Q: A tyrosine on one strand of the target lies amid charged side chains. How does this nanobody meet it?

The target is a cyanovirin-N domain-containing protein from leotiomyceta: MAGNFFATAEGLRLEDGHFLRARLQRIDGEWVDTEINLNEHIGNADGHFEWNSSGFANSAEDIYLSVEGTGPVAVLRARLRREDGEWENRDLNLSERLANNDGQFHVSILLCPTIFEPRSLTLNSSVE

The starting nanobody is: EVQLVESGGGLVQAGGSLRLSCVASGIGASLDLVAWYRQPPGNERDWVATIFRRRIDYADSVKGRFTVSRDNAKNTLYLQMNSLEPEDTATYYCWDQDRQIWGQGTLVTVSS

Backbone model:
């Protein structure tokens, strides 16, 4: 993977509760508008976010994206419905699994070892 | 155009309390996804708390000491700060995420 992976995102925002949109920098240096439908990659397992699943937004409320800490760590936050009907506040650090692959979002199996540049809402990945 | 104006900052002794306000004004002003950030002197802006509908989320450094609330009739976001410490010294900013606008900030100084 090329350098500037993940550290080359800006303008991160969540739309309709499950579309993550941003401008991502390609390997050739160009910035492109792109999106990922998180509802195709994240599910709700009895009130817990689950990667490699789908449909979390169908049983979630008050979904938003926040930046935390001193760097741009993008956290998906929602109230998730449990199978027993109760609702729980849950968080998912998107920076753990999302990467910039030549201007496109990519969901990795492992935590992404990338560097980020915080100028606005951006994804942050750290080696873990 | 919508504007955010913070107020309520000032000088306070350690262990004291302050309540900050952020008023949204202008045509179509409303508060939905809003947050408090703070910028300590010489440092970067740090997240403090966010309120979105039924969710309120706090940074670990302020949990149990700070409380966010909202008065929709007044388009006002509040930050109640208790048990203040010198480390809480900062300029506090209100952030409206949907509109991508910041307030001008209000300075809080906590003396030891």
């Amino acid at each position: 993977m090329a350098g500037n992976f993940f550290a080359t995102a800006e303008g991160l925002r969540l739309e309709d509760g499950h579309f993550l949109r941003a401008r991502l920098q390609r390997i050739d240096g160009e910035w492109v508008d792109t999106e990922i439908n998180l509802n195709e990659h994240i599910g709700n397992a009895d009130g817990h976010f689950e990667w490699n699943s789908s449909g979390f937004a169908n049983s979630a409320e008050d979904i938003y994206l926040s930046v935390e800490g001193t760097g741009p760590v993008a956290v998906l936050r929602a109230r998730l419905r449990r199978e027993d009907g109760e609702w729980e506040n849950r968080d998912l650090n998107l920076s753990e699994r999302l990467a910039n692959n030549d201007g496109q979002f990519h969901v990795s199996i492992l935590l992404c070892p990338t560097i980020f540049e915080p100028r606005s809402l951006t994804l942050n990945s750290s080696v873990e | 155009e919508v504007q955010l104006v913070e107020s309520g900052g000032g000088l306070v002794q350690a262990g004291g309390s302050l309540r900050l306000s952020c008023v949204a004004s202008g045509i179509g002003a409303s508060l939905d996804l809003v947050a408090w950030y703070r910028q300590p002197p010489g440092n970067e802006r740090d997240w403090v708390a966010t309120i979105f509908r039924r969710r309120i989320d706090y940074a670990d450094s302020v949990k149990g000491r700070f409380t966010v609330s909202r008065d929709n009739a007044k388009n006002t976001l509040y930050l109640q700060m208790n048990s203040l410490e010198p480390e809480d010294t900062a300029t506090y900013y209100c952030w409206d995420q949907d509109r991508q606008i910041w307030g001008q900030g209000t300075l809080v100084t906590v003396s030891s």

A: That tyrosine is Tyr64, with each chain numbered sequentially rather than by an antibody scheme. Binder Leu33, Thr50, Phe52 and Arg55 rest against it, and Asp57 hydrogen-bonds to it. Nearby, CDR2 arginines pair with target Glu61, Asp62 and Asp91. All structures and binding effects here are predictions, with nothing measured.

Q: With the start as the template, what does L33T do in CDR1?

A: Computed binding goes down. Leucine leans on target Tyr64, and the shorter threonine may not reach that strand, though this design has no reliable pose to inspect.

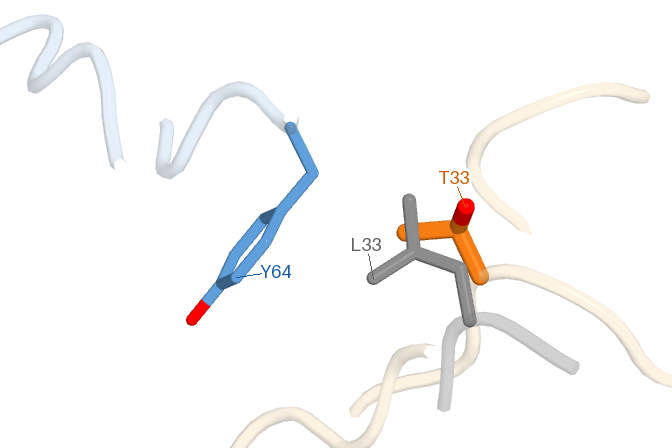
L33T beside target Tyr64, with the old side chain gray, the new one orange and target residues blue. Only one of the repeated predictions is pictured each time, with dashes for its possible hydrogen bonds; the description keeps to bonds found in a majority of the models.

Q: And R53Y, in CDR2?

A: It is predicted to be deleterious. Arginine lies against target Asp62, while the tyrosine design cannot be placed with confidence. Positive charge may suit that acidic neighbour better than a ring.

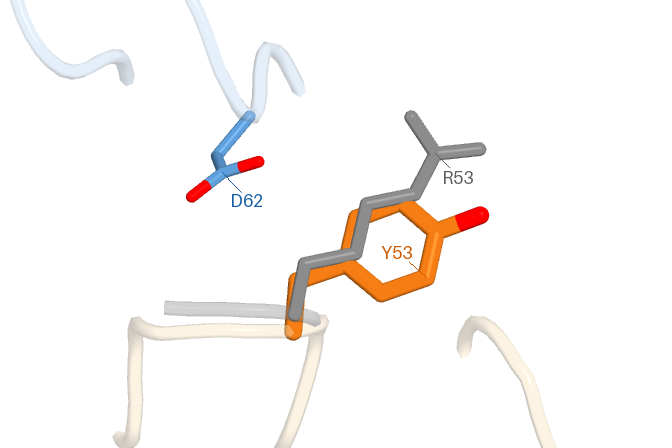
R53Y beside target Asp62.

Q: What about D57I, also in CDR2?

A: Computed binding drops, and the pose becomes uncertain. Aspartate hydrogen-bonds to target Tyr64 and forms a salt bridge with target Arg77. Isoleucine can do neither, which probably outweighs any relief of repulsion from target Asp91.

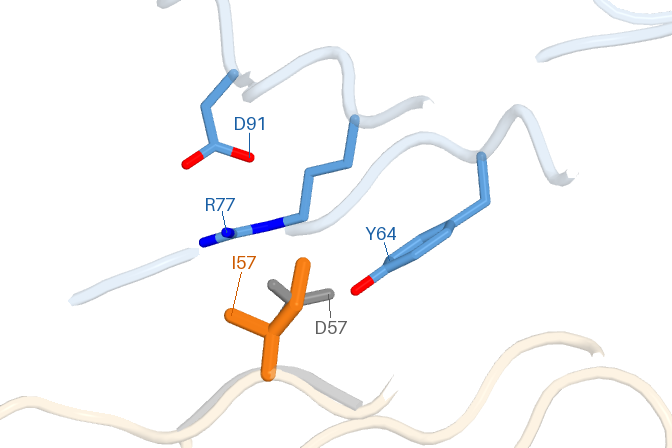
D57I laid onto the template's pose, with target Tyr64, Arg77 and Asp91.

Q: How does F52M fare in that loop?

A: Computed binding goes up, and this design becomes the template. Methionine keeps phenylalanine's contacts with target Asp62 and Tyr64 but leaves Ile63. Some other CDR2 packing goes, while framework Tyr37 and Asp46 gain hydrogen bonds to the target backbone at Val67 and Gly69. A flexible side chain may let the framework settle closer.

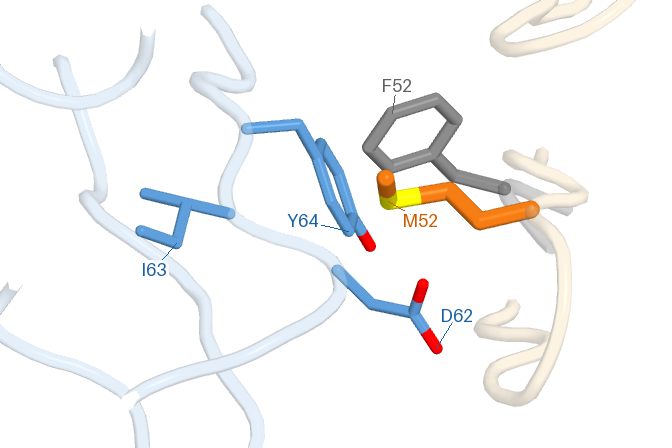
F52M with target Asp62, Ile63 and Tyr64.

Q: What follows from W95Y in CDR3?

A: Computed binding falls steeply. The tryptophan has no consistent target contact and the new design has no dependable pose, so contacts do not explain the loss.

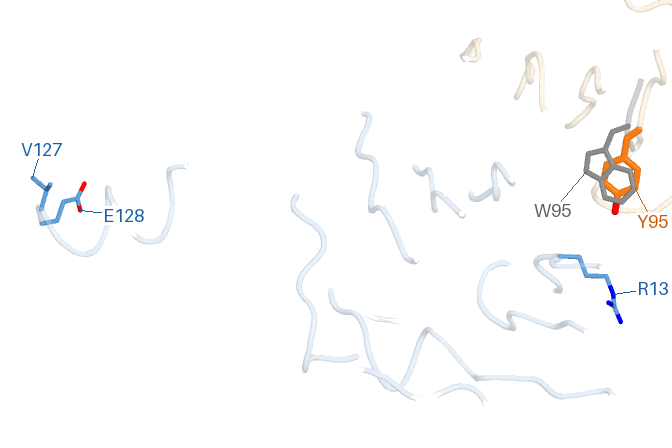
W95Y with target Arg13, Val127 and Glu128.

Q: Back in CDR2, what does R55D do?

A: The change is predicted to be strongly deleterious. Arginine forms a salt bridge with target Asp91, touches Asn89, and hydrogen-bonds to the target backbone at Ala78 and Arg90. The new pose is unresolved, but aspartate presumably forfeits those bonds and repels Asp91.

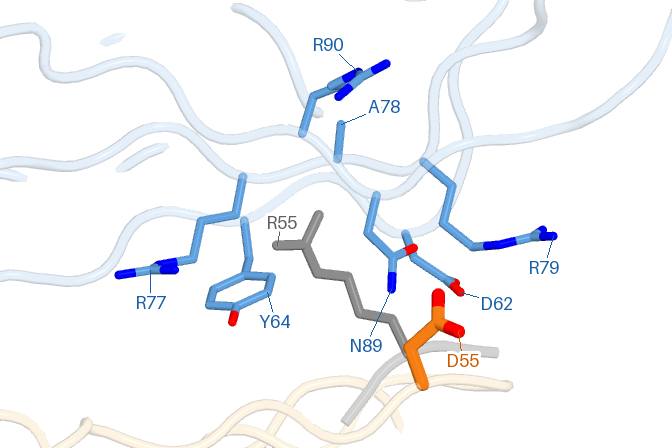
R55D laid onto the template's pose, near target Ala78, Asn89 and Arg90.

Q: And R55S?

A: Computed binding again goes far down, with no trustworthy pose. Serine is uncharged, so repulsion alone cannot explain both results. Losing arginine's reach and bonding is the likelier common cause.

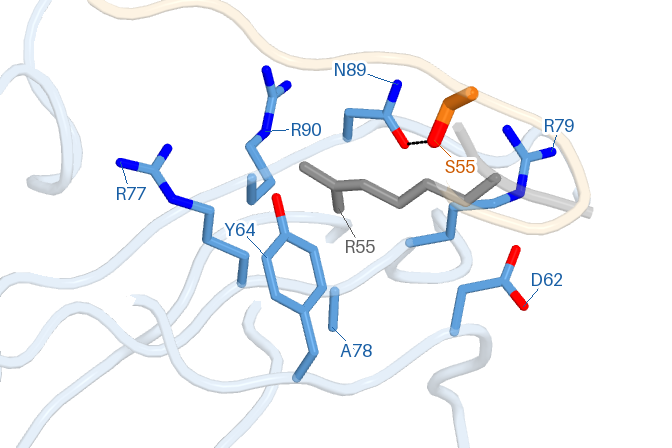
R55S near target Arg77, Ala78, Asn89 and Arg90.

Q: What happens with Q100R in CDR3?

A: Computed binding drops sharply. Glutamine sits against target Arg13, so the change could bring two positive charges together, although the pose is too uncertain to confirm that.

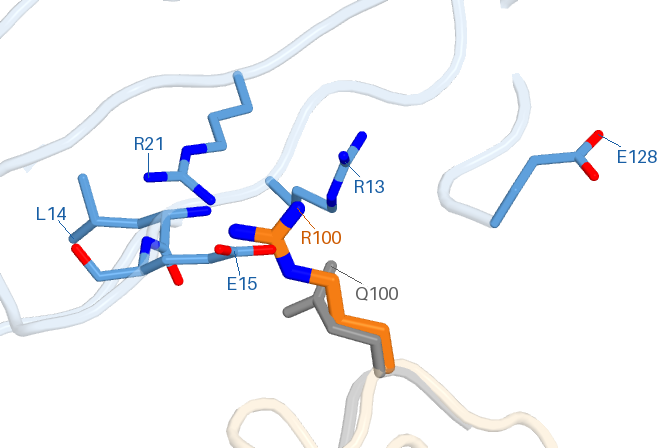
Q100R laid onto the template's pose, near target Arg13, Leu14 and Glu15.

Q: What about R53K in CDR2?

A: It is predicted to be beneficial and joins the template. Both side chains only graze target Asp62, so the gain may be indirect. Binder Trp47 now meets target Tyr64. Binder Arg55 loses its close approach to the like-charged target Arg77 and trades a hydrogen bond to the target's Arg90 backbone for one to Asn89.

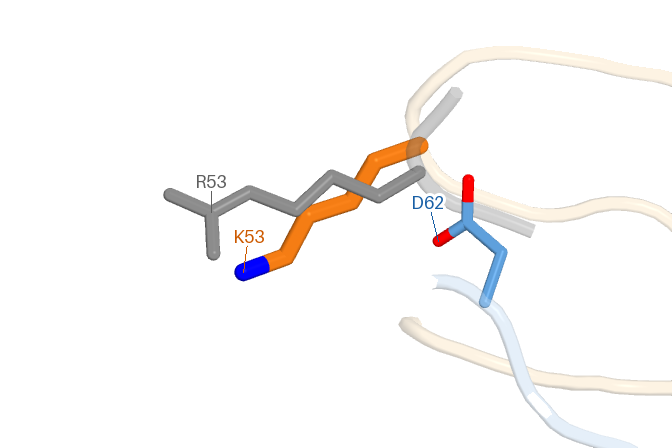
R53K beside target Asp62.

Q: How does T50L, at the start of CDR2, turn out?

A: Computed binding goes down a long way. Threonine fits against target Tyr64, whereas the leucine design finds no convincing placement. A small polar side chain may suit this spot, and leucine could crowd the ring.

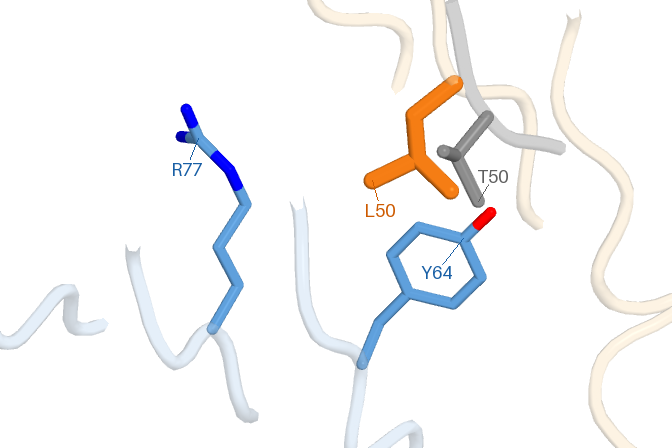
T50L with target Tyr64 and Arg77.

Q: And L33V+K53S+R54G, across CDR1 and CDR2?

A: Together they are predicted to be highly deleterious, leaving the pose in doubt. Glycine cannot make binder Arg54's salt bridges with target Glu61 and Asp62, a plausible cost. But valine also shortens the side chain facing target Tyr64, and serine removes a charge near Asp62, so no single change takes the blame.

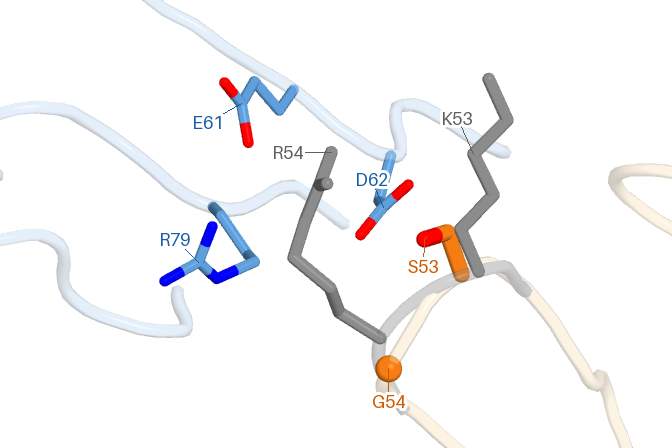
K53S+R54G laid onto the template's pose, with target Glu61, Asp62 and Arg79.

Q: What comes of R55Y?

A: Computed binding falls heavily. In this template the arginine touches target Asn89 and hydrogen-bonds to it, while the tyrosine design has no clear pose. A rigid, uncharged ring probably cannot reproduce arginine's fit and bonding.

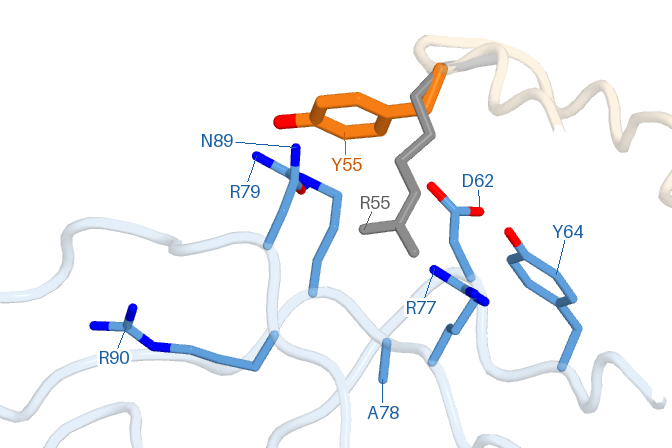
R55Y laid onto the template's pose, near target Arg77, Ala78, Asn89 and Arg90.

Q: What does G28S+L33Q+R54K do in CDR1 and CDR2?

A: Computed binding rises greatly, and all three enter the template. Binder position 28 has no stable contact either way, and Gln33 leaves target Tyr64 to brush Ile63. Binder Lys54 keeps the salt bridge to target Glu61 and loses the one to Asp62, but binder Lys53, Lys54 and Arg55 all make backbone hydrogen bonds to that aspartate. This cradle may outweigh losses elsewhere, including binder Gln97's bond to the target's Leu65 backbone. The individual contributions cannot be separated.

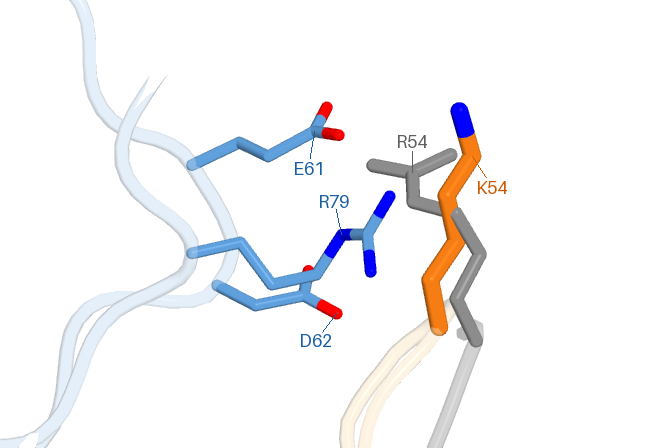
R54K with target Glu61, Asp62 and Arg79.

Q: How about A59W, further along CDR2?

A: It is predicted to be about neutral, so the template keeps alanine. Alanine makes no lasting contact, whereas tryptophan lies against target Arg119. Binder Asp46 also pairs with that arginine, and binder Trp47 and Tyr58 reach target Ser120. These extra contacts outside the main site apparently add little.

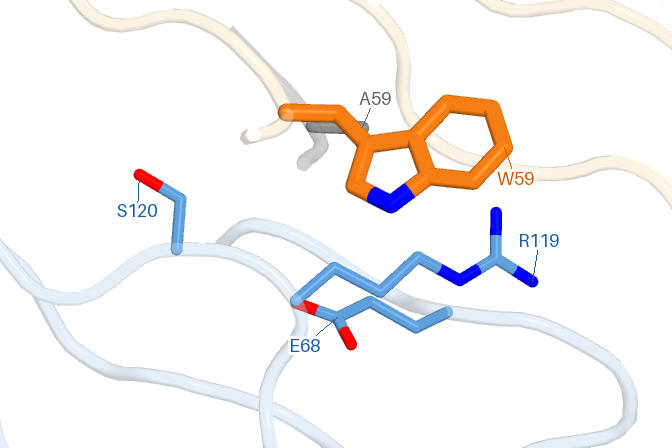
A59W with target Glu68, Arg119 and Ser120.

Q: And T50V?

A: Computed binding goes down. Valine rests on target Tyr64 just as threonine does, so the contacts do not show why. The two are nearly the same size, which suggests that the hydroxyl, absent from leucine too, matters.

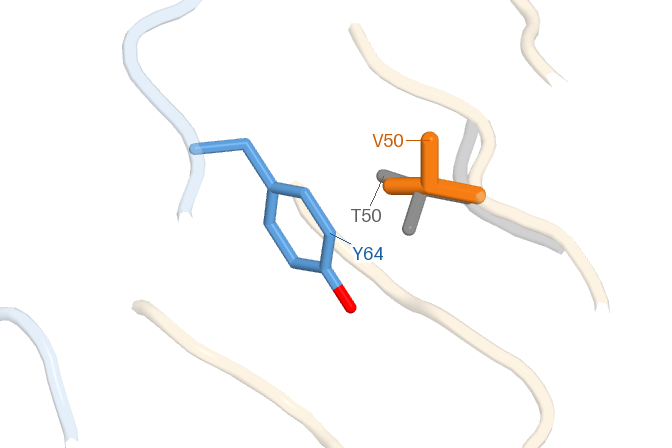
T50V beside target Tyr64.

Q: What does M52F do, restoring the starting residue?

A: It is predicted to be strongly deleterious. Methionine nestles against target Asp62 and Tyr64, and with phenylalanine the pose becomes unreliable. Methionine is thus favored in both backgrounds, perhaps because it bends where the ring cannot.

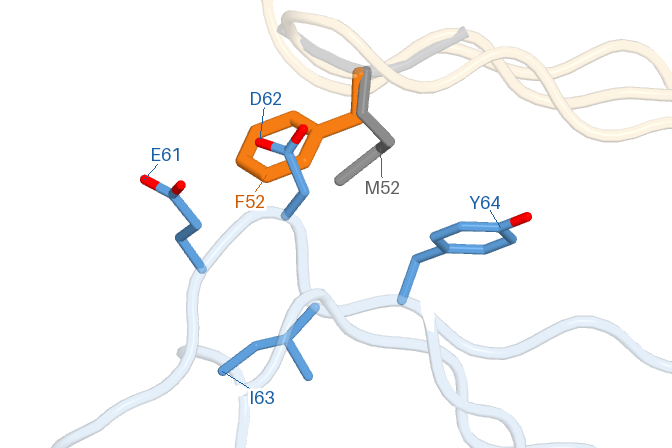
M52F laid onto the template's pose, with target Glu61, Asp62, Ile63 and Tyr64.

Q: How does R55K fare?

A: Computed binding declines. Lysine keeps the backbone hydrogen bond to target Asp62 and still touches Asp62, Arg79 and Asn89. It loses the salt bridge with target Asp91 and the bonds to the target backbone at Ala78 and Arg90. Charge alone seems insufficient without arginine's several hydrogen-bond donors.

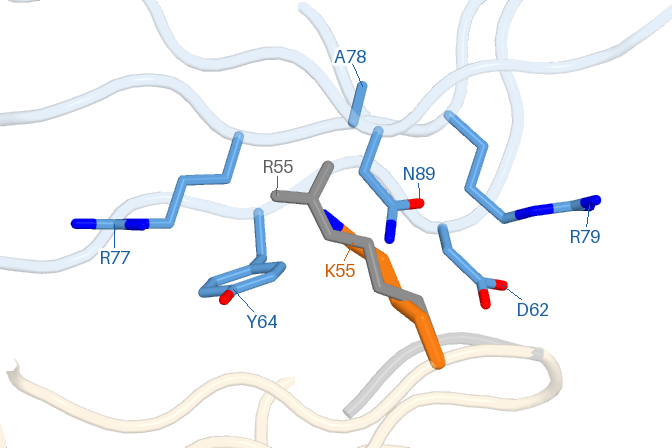
R55K with the template laid onto the new pose, near target Asp62, Ala78, Arg79 and Asn89.

Q: Which design comes out best overall?

A: The one carrying G28S+L33Q+F52M+R53K+R54K. Its computed binding is far above the start's, and its interface is predicted with confidence.

Its sequence is: EVQLVESGGGLVQAGGSLRLSCVASGISASLDQVAWYRQPPGNERDWVATIMKKRIDYADSVKGRFTVSRDNAKNTLYLQMNSLEPEDTATYYCWDQDRQIWGQGTLVTVSS

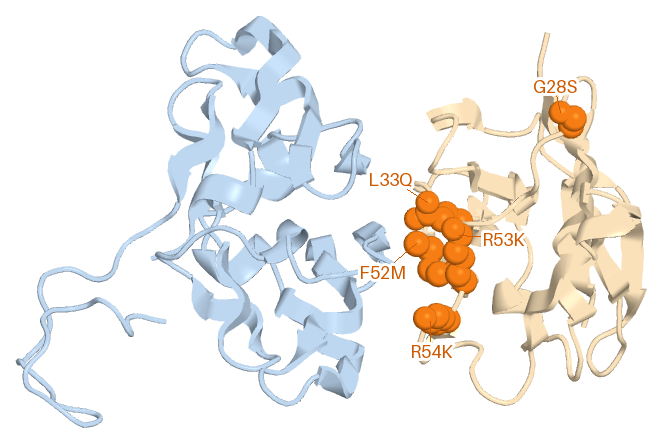
The whole final complex, with the target pale blue, the binder pale orange and side chains that differ from the start as orange spheres.

Q: So what does this target want from a binder?

A: The predictions favor a CDR2 that holds target Asp62 with the backbone of positions 53 to 55 and surrounds target Tyr64 with a small polar Thr50, a flexible Met52 and a hydrogen-bonding Asp57. They favor lysine at binder position 53, a positive side chain at 54 for target Glu61, and specifically arginine at 55, reaching target Asp91 and the nearby backbone. Framework Tyr37, Asp46 and Trp47 extend the interface along the target backbone from Leu65 to Gly69, while CDR3 Gln97 and Gln100 bond to it at Ile63 and Leu14.

On the binder, the predictions disfavor aromatic rings at 52, 53 and 55, hydrophobic replacements at 50 and 57, threonine at 33 and arginine at 100. They also favor keeping Trp95, even though it has no consistent contact with the target.